Mutating a minibinder against the Leptotrichia wadei short-chain dehydrogenase/reductase SDR

Target sequence: MYGDIKEQSLNKISDMLHLNVEALTLLSSLYVQDYHNEKDSQLINISSTGGYTIVPNVIIYCATKFYVNAFTEGLALELKQNNAQLKAKVLAPAATKTDFGNVATDKTDFDYDKSYSNYHTSEEMADFLIQLYESDKTVGYINRETFEFDLSDGFFQNAFSSKNNMKF

Starting binder: GEDRRSPQYSLEDEDYLKFRELLKEEKPKILIQFQAADDDDDDDDFDDEDDQELYEAFAEKMEENGIPFAVVPSKKEKR

Folding the sequences together gives this model.
């Protein structure tokens, strides 16, 4: 869904929210219900670095990816605090050429693909998935400055308990 | 008339039951969920082809490592 929000179809917005937010949440919850105590089990949600960075012209896409990243980091913390066997993780690749549309383009040129193709092949993404799976980290992501894969315990600030919320 | 249908923008009961059956029968140690990244066009070839290549690469790696897994595509519910 590339473009300004004033130009977006309401049906497409609704479909994106139901598919990428509601469905992901409900299916994740079902997996947790059945697998929270299953040894060596993992739930891995594929998201994007667009869920950690606001990008103009793709605000709904980024908002749904922020949801996935926050949901998954929060679930991972909850599972760890409950001593569950299940681990939750998120793989956040860099944007692909289709995630942000053709930016300006010449389109079919090799040079265009090289100029805008800081993205990874399917085999590289599968290798990153395995690295994340084998790690004890919650987030596998592409560093936007170096375009290299890295691992993190998570990026969102957490309060560990609702009792720790600050008063104002 | 009538009919029918509630909004199809959410999971229907049939999809939910199919997923629960998959969890019981396939017992996937890893569940991998894709989300729809962008469908600027209706549906088509590029997005499907990229997702299929990624699915196949993931599947190959998991099978090489002997890990039972399932993948849930995030944009199959086109009706």
């Amino acid at each position: 869904m590339y473009g300004d929000i004033k130009e977006q179809s309401l049906n497409k917005i609704s479909d994106m929210l139901h598919l990428n937010v509601e469905a992901l949440t409900l299916l994740s919850s079902l997996y947790v219900q059945d697998y929270h105590n299953e040894k060596d089990s993992q739930l891995i949600n594929i998201s994007s670095t667009g869920g950690y960075t606001i990008v103009p012209n793709v605000i709904i896409y980024c908002a749904t990816k922020f949801y996935v990243n926050a949901f998954t980091e929060g679930l991972a913390l909850e599972l760890k605090q409950n001593n569950a066997q299940l681990k939750a993780k998120v793989l956040a690749p860099a944007a692909t050429k289709t995630d942000f549309g053709n930016v300006a383009t010449d389109k079919t040129d090799f040079d265009y693909d090289k100029s805008y193709s800081n993205y990874h092949t399917s085999e590289e993404m599968a290798d990153f998935l395995i690295q994340l799976y084998e790690s004890d980290k919650t987030v596998g992501y592409i560093n936007r400055e170096t375009f290299e894969f890295d691992l993190s315990d998570g990026f969102f600030q957490n309060a560990f308990s609702s009792k720790n919320n600050m008063k104002f | 008339g009538e009919d029918r249908r509630s909004p199809q923008y959410s999971l229907e009961d049939e999809d939910y039951l199919k997923f629960r059956e998959l969890l019981k029968e396939e017992k996937p140690k890893i569940l991998i969920q894709f989300q729809a990244a962008d469908d600027d066009d209706d549906d088509d070839d590029f997005d499907d082809e990229d997702d299929q290549e990624l699915y196949e690469a993931f599947a190959e790696k998991m099978e090489e490592n002997g890990i039972p897994f399932a993948v849930v595509p995030s944009k199959k519910e086109k009706r």

All structures and binding changes here are computed, not measured, and reflect how a structure prediction model rates each variant's interface.

1. The first mutant carries Tyr9→Phe, Phe19→Leu, Pro28→Glu and Ala57→Gly. The original residues touch, respectively, the target's His18, Leu27 and Leu30, Tyr31, and Ser122. The modelled interface deteriorates, so the starting design remains the current lead. Phe9 and Gly57 only graze the target, and Leu19 no longer reaches target Leu30. Thinner packing probably outweighs Glu28's added backbone hydrogen bond to target Tyr35.

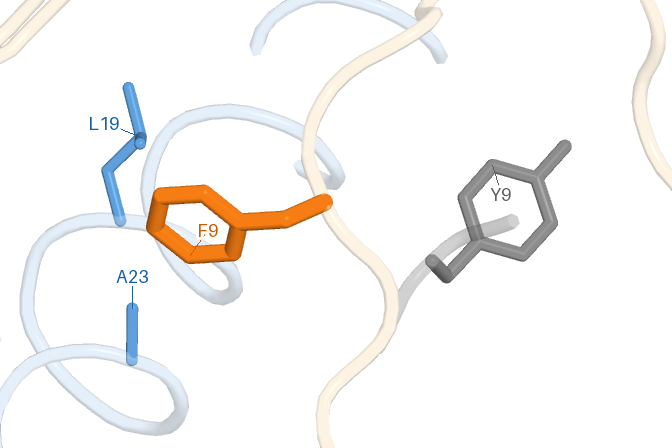
Tyr9→Phe near target Leu19 and Ala23, with the old binder overlaid on the new pose, the old side chain gray, the new one orange and target residues blue. Only one of the repeated predictions is pictured each time, with dashes for its possible hydrogen bonds; a bond that most other predictions lack is treated as absent in the text.

2. Next come Arg20→Leu, Leu23→Phe, Lys27→Arg and Glu77→Lys. Binder Arg20 touches target Leu30 and pairs with Asp34, while binder Leu23 lies against target Tyr31, Asp34 and Tyr35. The other two make little or no contact. The modelled interface holds level, and the current lead stays. Leu20 loses contact, but Phe23 reaches target Leu30 and Arg27 forms salt bridges with target Asp34 and Glu38, perhaps compensating.

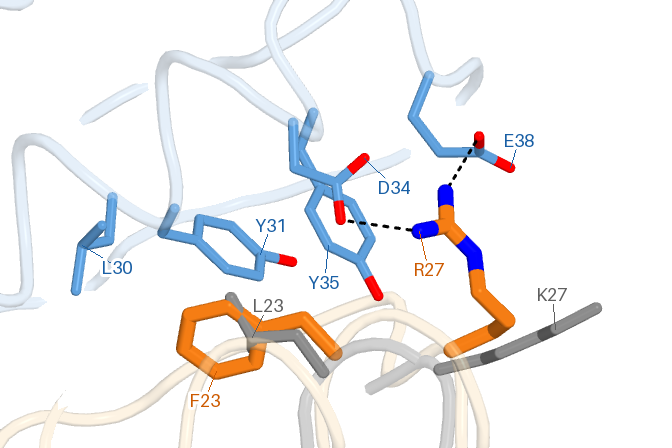
Leu23→Phe and Lys27→Arg with target Leu30, Tyr31, Asp34, Tyr35 and Glu38.

3. This mutant combines Gln33→Trp, Ala37→Val and Glu53→Asp. Only Gln33, on the binder's first strand, is closely engaged, touching target Leu24 and Leu43 and hydrogen-bonding to Ser28 and Asn45. Little changes in the predicted interface, and nothing is kept. Trp33 exchanges side-chain hydrogen bonds for contact with target Ala23 and Leu27, apparently an even trade. Its backbone bonds to target Ile44 and Ile46 persist.

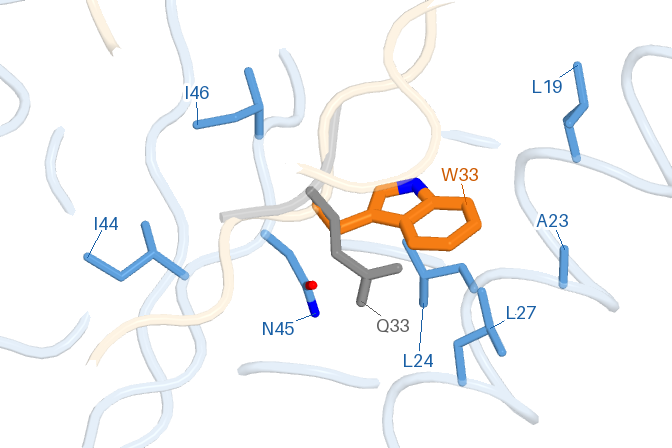
Gln33→Trp among target Ala23, Leu24, Leu27, Ile44, Asn45 and Ile46.

4. The mutations are Ile32→Met, Ala36→Ser and Asp50→Asn. Binder Ile32 rests on target Ile46, and the other two merely brush the surface. With the modelled interface about the same, the current lead stands. Met32 contacts target Leu129 instead, swapping one hydrophobic partner for another. Ser36 adds a backbone hydrogen bond to target Asn20, with no evident net benefit.

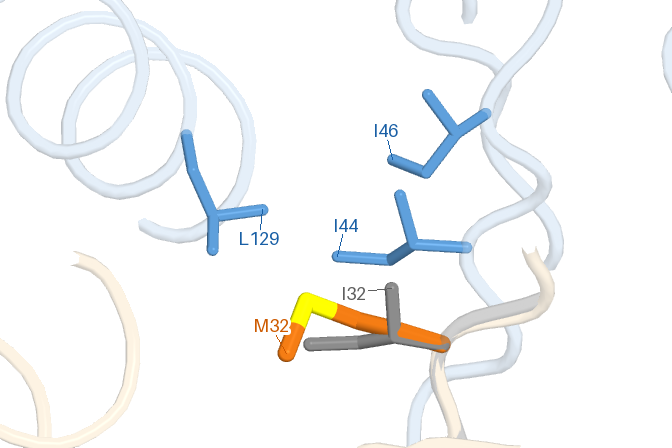
Ile32→Met beside target Ile44, Ile46 and Leu129.

5. Ile32→Val is tried with Ala36→Phe, Glu53→Lys and Lys75→Arg. Of these binder residues, only Ile32 has a firm partner, target Ile46. The modelled interface neither improves nor deteriorates, and the mutant is set aside. Val32 still reaches target Ile46, suggesting that a smaller branched side chain suffices. Arg75 meets target Leu19, while Phe36 finds no stable partner.

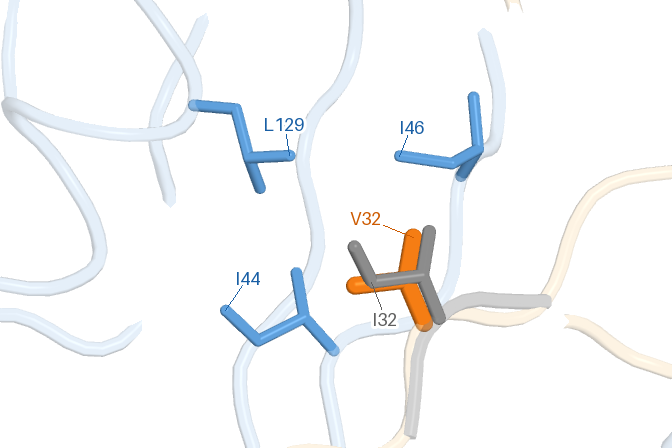
Ile32→Val beside target Ile44, Ile46 and Leu129.

6. Here the mutations are Leu31→Lys, Ala36→Val and Lys75→Asn. Binder Leu31 sits against target Tyr31 and Leu43, with its backbone bonded to target Gln42 and Ile44. The other two contribute little contact. The result is a poorer modelled interface, which leaves the current lead in place. Lys31 retains the same partners, so contacts alone do not explain the decline. Lysine may fit this hydrophobic spot less well than leucine, though the mutation is not isolated.

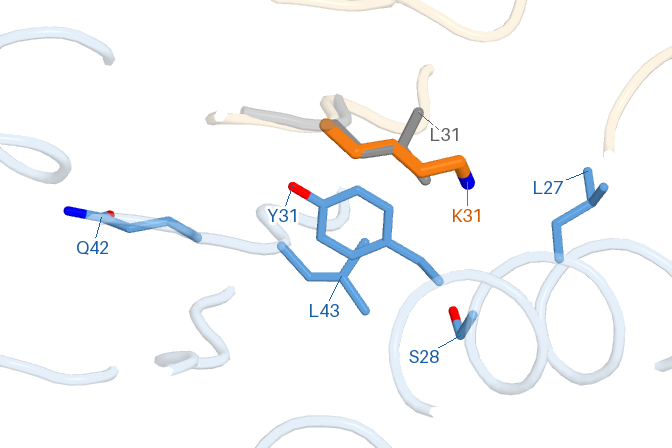
Leu31→Lys with target Leu27, Tyr31, Gln42 and Leu43.

7. This mutant carries Ile30→Val, Leu54→Phe and Asn65→Arg. Binder Ile30 touches target Ile44 and Tyr133. On the binder's second helix, Leu54 meets target Ser122 and Met125, and Asn65 skims target Ile130. The modelled interface improves greatly, and the mutant becomes the current lead. Phe54 extends its contacts to target Ala126 and Leu129, Arg65 lies on target Ile130 and forms a salt bridge with Glu134, and Val30 keeps target Tyr133. Fuller coverage of this hydrophobic helix face and a charge pair at its edge probably both help, but their shares cannot be separated.

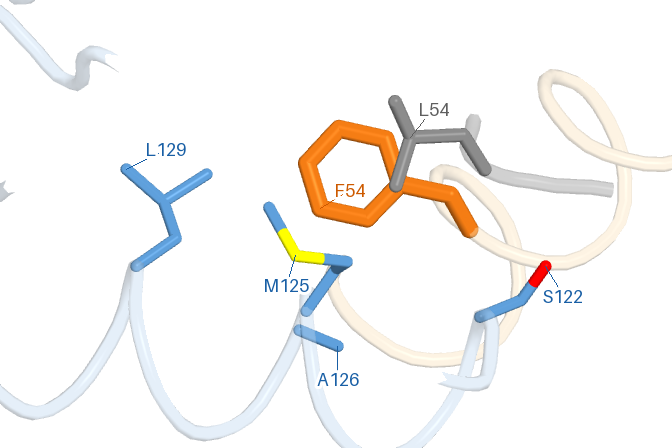
Leu54→Phe against target Ser122, Met125, Ala126 and Leu129.

8. Gln35→Asn, Ala37→Glu, Lys61→Arg and Met62→Phe are added together. In the current lead, Gln35 contacts target Asn20, Leu24, Lys65 and Val68, and Ala37 is free. Binder Lys61 pairs with target Glu123 and Asp127, and binder Met62 touches target Ile130. Again the modelled interface improves, and all four mutations enter the current lead. Phe62 spans target Leu129, Ile130 and Tyr133, and Arg61 keeps the salt bridges while adding a hydrogen bond to the backbone of target Glu123. Asn35 touches target Leu19 and hydrogen-bonds to Asn20, and Glu37 remains free. Broader aromatic packing is one plausible contributor.

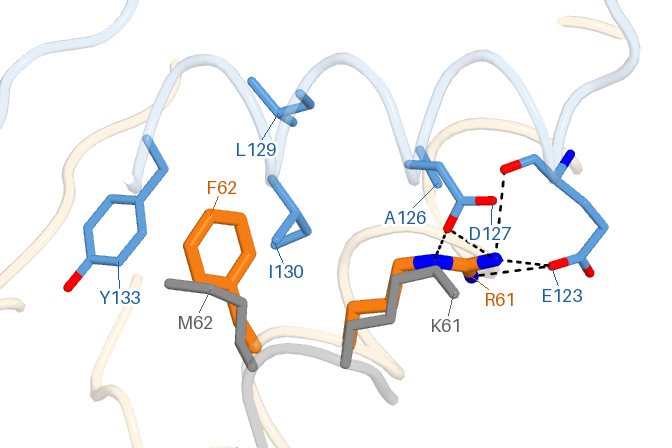
Lys61→Arg and Met62→Phe facing target Glu123, Asp127, Leu129, Ile130 and Tyr133.

9. The next mutations are Ile32→Val, Gln33→Thr and Phe69→Val. Binder Ile32 touches target Ile46, binder Gln33 hydrogen-bonds to target Leu24, Ser28 and Asn45, and Phe69 has no partner. No real change appears in the modelled interface, so none is adopted. Val32 reaches target Ile46 and Leu129. Thr33 gives up target Leu24 and Ser28 but keeps the Asn45 bond and the backbone pairing, which may be what matters most here.

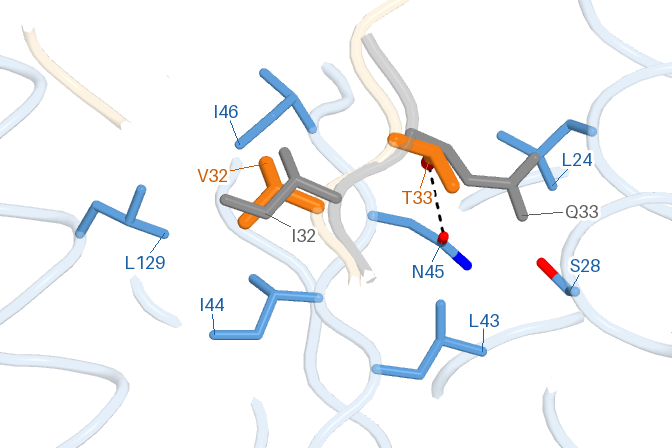
Gln33→Thr and Ile32→Val near target Leu24, Ser28, Asn45, Ile46 and Leu129.

10. This mutant has Arg5→Glu, Lys29→Leu and Ile67→Ala, all in binder loops. Arg5 is unengaged, Lys29 forms a salt bridge with target Glu38 and a hydrogen bond to the Lys39 backbone, and Ile67 leans on target Tyr133. The modelled interface deteriorates, and the current lead is retained. Leu29 keeps its main-chain bonds but cannot make either polar side-chain interaction, and Ala67 scarcely reaches target Tyr133. Either loss could be responsible.

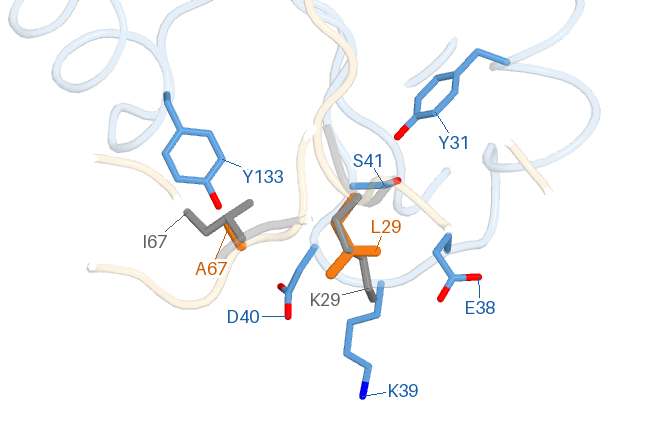
Lys29→Leu and Ile67→Ala with target Glu38, Lys39 and Tyr133.

11. Arg5→Tyr joins Pro28→Lys, Val30→His and Asn35→Phe. Arg5 is free, and the binder's Pro28 backbone bonds to target Tyr31. Binder Val30 touches target Ile44 and Tyr133, and binder Asn35 touches target Leu19 and bonds to Asn20. Here the modelled interface deteriorates sharply, and the mutant is dropped. His30 makes new hydrogen bonds, including to target Asp40 and Tyr133, but leaves Ile44. Phe35 trades the target Asn20 bond for contact with Ala23 and Leu24, and the binder's first helix loses some packing. A larger, polar residue at binder position 30 may disturb the strand's fit, although the other mutations could share the blame.

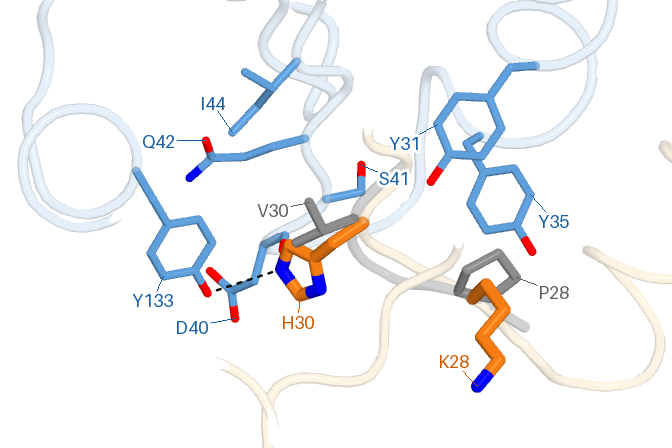
Val30→His and Pro28→Lys near target Tyr31, Tyr35, Asp40, Gln42, Ile44 and Tyr133.

12. The mutations are Asp47→Glu, Val72→Leu and Lys75→Tyr. Only Val72, on the binder's second strand, has a partner, target Leu27. The modelled interface is essentially unchanged, as is the current lead. Leu72 makes only glancing contact with target Leu27 and the others make none, suggesting that these positions are peripheral.

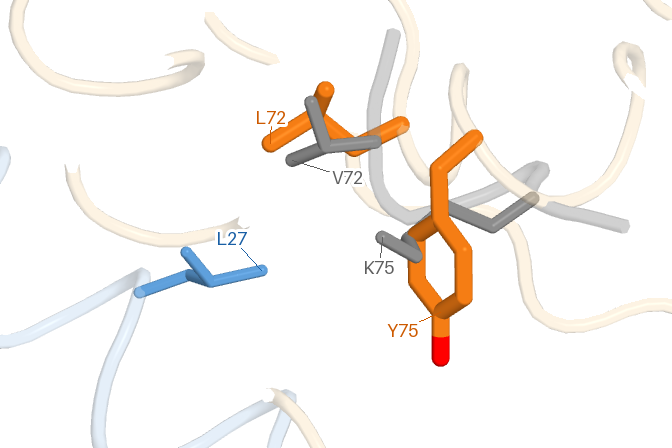
Val72→Leu and Lys75→Tyr, shown with target Leu27.

13. This mutant combines Arg20→Met, Pro28→Val, Asp47→Lys and Val72→Lys. Binder Arg20 now only grazes target Leu30, Pro28 bonds to target Tyr31, Asp47 is free and Val72 touches target Leu27. The modelled interface comes out about even, and nothing carries forward. The binder shifts, and Met20 settles against target Leu30, Tyr31, Asp34 and Tyr35, while binder Phe19 and Leu23 lose contacts in that patch. Packing seems to be redistributed more than increased.

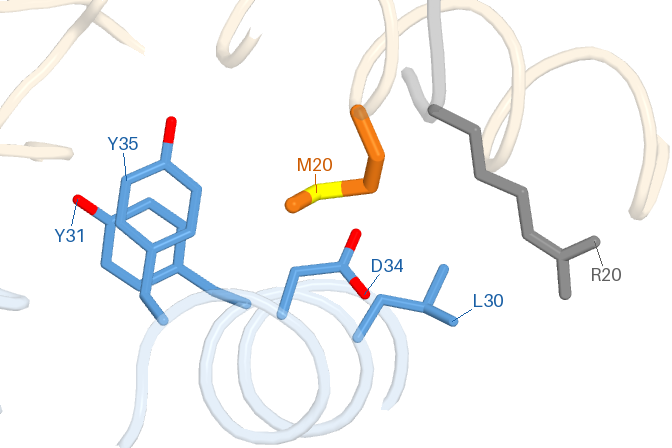
Arg20→Met against target Leu30, Tyr31, Asp34 and Tyr35.

14. Phe34→Tyr, Phe58→Thr and Ser74→Thr come next. Binder Phe34 contacts target Ile46, binder Phe58 covers target Ala126 and Leu129, and Ser74 has no partner. The modelled interface stays comparable, and the current lead remains. Tyr34 keeps target Ile46, while Thr58 touches only target Leu129. The neighboring binder residues Phe54 and Phe62 may cover this helix well enough to make the lost ring dispensable.

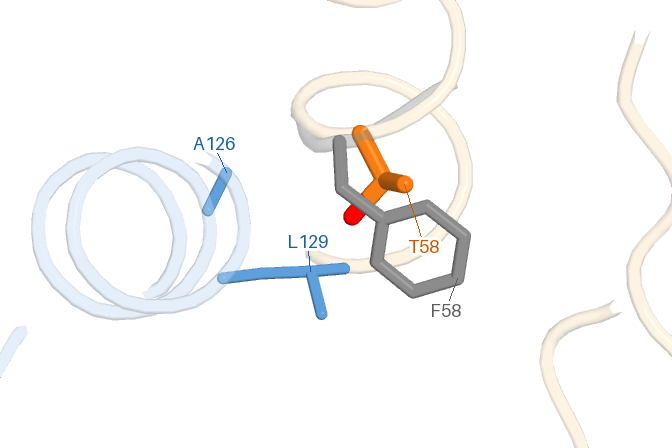
Phe58→Thr beside target Ala126 and Leu129.

15. Gln33→Thr returns with Asp50→Glu and Lys76→Ile. Binder Gln33 bonds to target Leu24, Ser28 and Asn45, Asp50 brushes target Ser122, and Lys76 is free. Once more the modelled interface holds steady, and the mutant is not kept. Thr33 preserves the backbone pairing and the bond to target Asn45, which again appear sufficient. Glu50 just skims target Lys97 and Thr98.

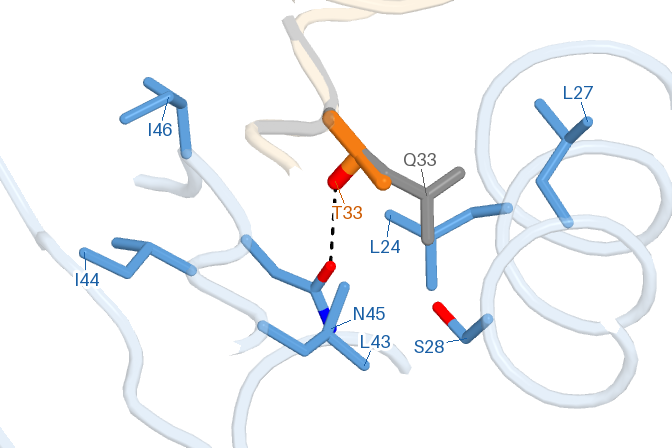
Gln33→Thr with target Leu24, Ser28, Ile44, Asn45 and Ile46.

16. This mutant carries Arg20→Phe, Leu31→Val and Asn35→Met. Binder Arg20 grazes target Leu30, binder Leu31 touches target Tyr31 and Leu43, and binder Asn35 meets target Leu19 and Asn20. The modelled interface deteriorates, so the current lead stays. The binder shifts as Phe20 occupies the patch around target Leu30 and Tyr31, and binder Tyr16, Phe19 and Leu23 lose contacts there. Val31 keeps its partners, while Met35 lacks the hydrogen bond to target Asn20. Since Met20 shifted the binder without penalty, the fit at binder position 31 or the lost bond may matter more.

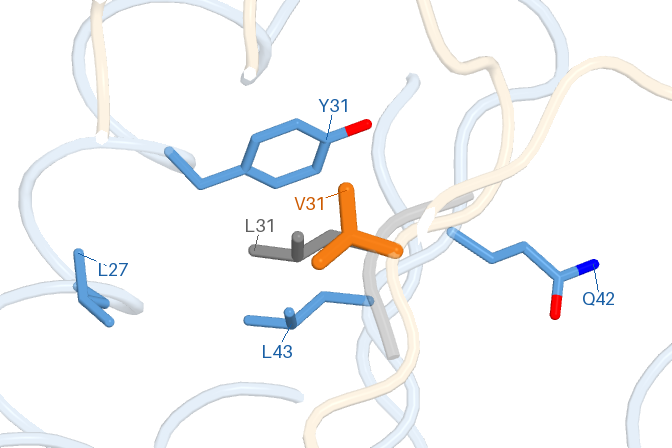
Leu31→Val with target Leu27, Tyr31, Gln42 and Leu43.

17. The mutations are Tyr9→Phe, Leu11→Thr, Asp40→Tyr and Arg61→Gln. Binder Tyr9 touches target Asp15, Leu11 touches target Ala23 and Leu27, Asp40 skims target Lys12, and Arg61 pairs with target Glu123 and Asp127. There is no appreciable change in the modelled interface, and none is adopted. Phe9, Thr11 and Tyr40 make no lasting contact, and Gln61 keeps only target Ile130. Binder Glu60 no longer sits close to the like-charged target Glu123, which might offset some loss, but the contacts do not fully explain this tolerance.

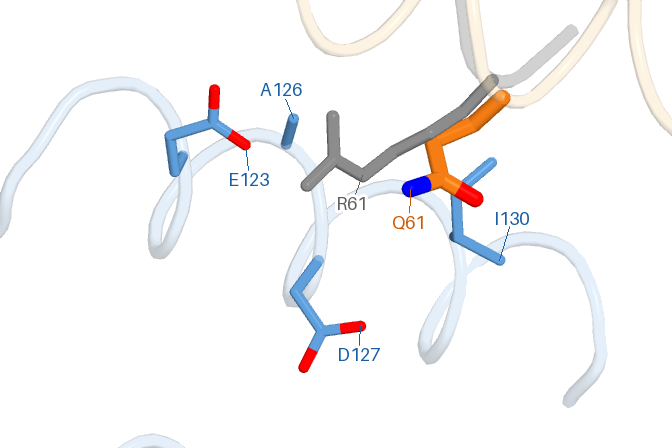
Arg61→Gln near target Glu123, Ala126, Asp127 and Ile130.

18. Gln8→Asp and Asp41→Ser, both at unengaged binder loop positions, accompany Gln33→Thr, whose glutamine bonds to target Leu24, Ser28 and Asn45. The modelled interface is on a par with that of the current lead, which is retained. Thr33 again holds target Asn45 and the backbone pairing, and Ser41 only brushes target Lys12, so the central interactions seem intact.

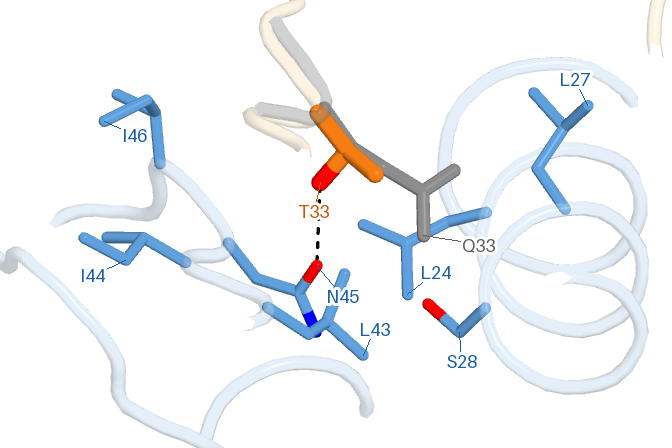
Gln33→Thr among target Leu24, Ser28, Ile44, Asn45 and Ile46.

The best design is mutant 8, whose predicted interface is confident and far better than that of the starting binder. It carries Ile30→Val, Gln35→Asn, Ala37→Glu, Leu54→Phe, Lys61→Arg, Met62→Phe and Asn65→Arg.

Final sequence: GEDRRSPQYSLEDEDYLKFRELLKEEKPKVLIQFNAEDDDDDDDDFDDEDDQEFYEAFAERFEERGIPFAVVPSKKEKR

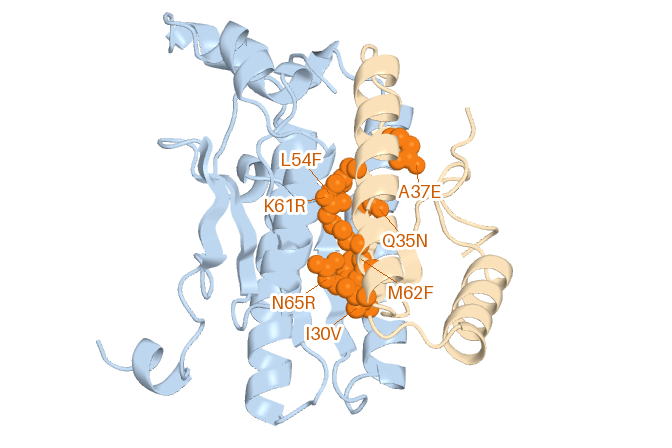
The final complex, with the target pale blue, the binder pale orange and side chains that differ from the start as orange spheres.

The predictions favor a binder that pairs a strand with target Gln42 to Ile46 and covers the helices on either side. Along that strand they favor a compact hydrophobic residue at binder position 30, leucine at 31 and an aliphatic side chain at 32. Position 33 accepts glutamine, threonine or tryptophan with its backbone pairing intact. Flanking the strand, the preferred designs have Lys29 for target Glu38 and Asn35 for target Asn20.

Both gains come with phenylalanine, at binder position 54 or 62, over the target's hydrophobic face of Met125, Ala126, Leu129, Ile130 and Tyr133. Both also bring arginine toward its acidic edge, Arg65 to target Glu134 and Arg61 to target Glu123 and Asp127, although Arg61 appears replaceable. On the other side, binder Tyr16, Phe19 and Leu23 supply hydrophobic cover from target Leu26 to Tyr35.

The predictions disfavor mutants that replace binder Leu31 or Lys29, put histidine at 30, place a large hydrophobic residue at 35, or trim Phe19 or Ile67. Each of these was tried alongside other mutations, so the individual warnings remain inferences.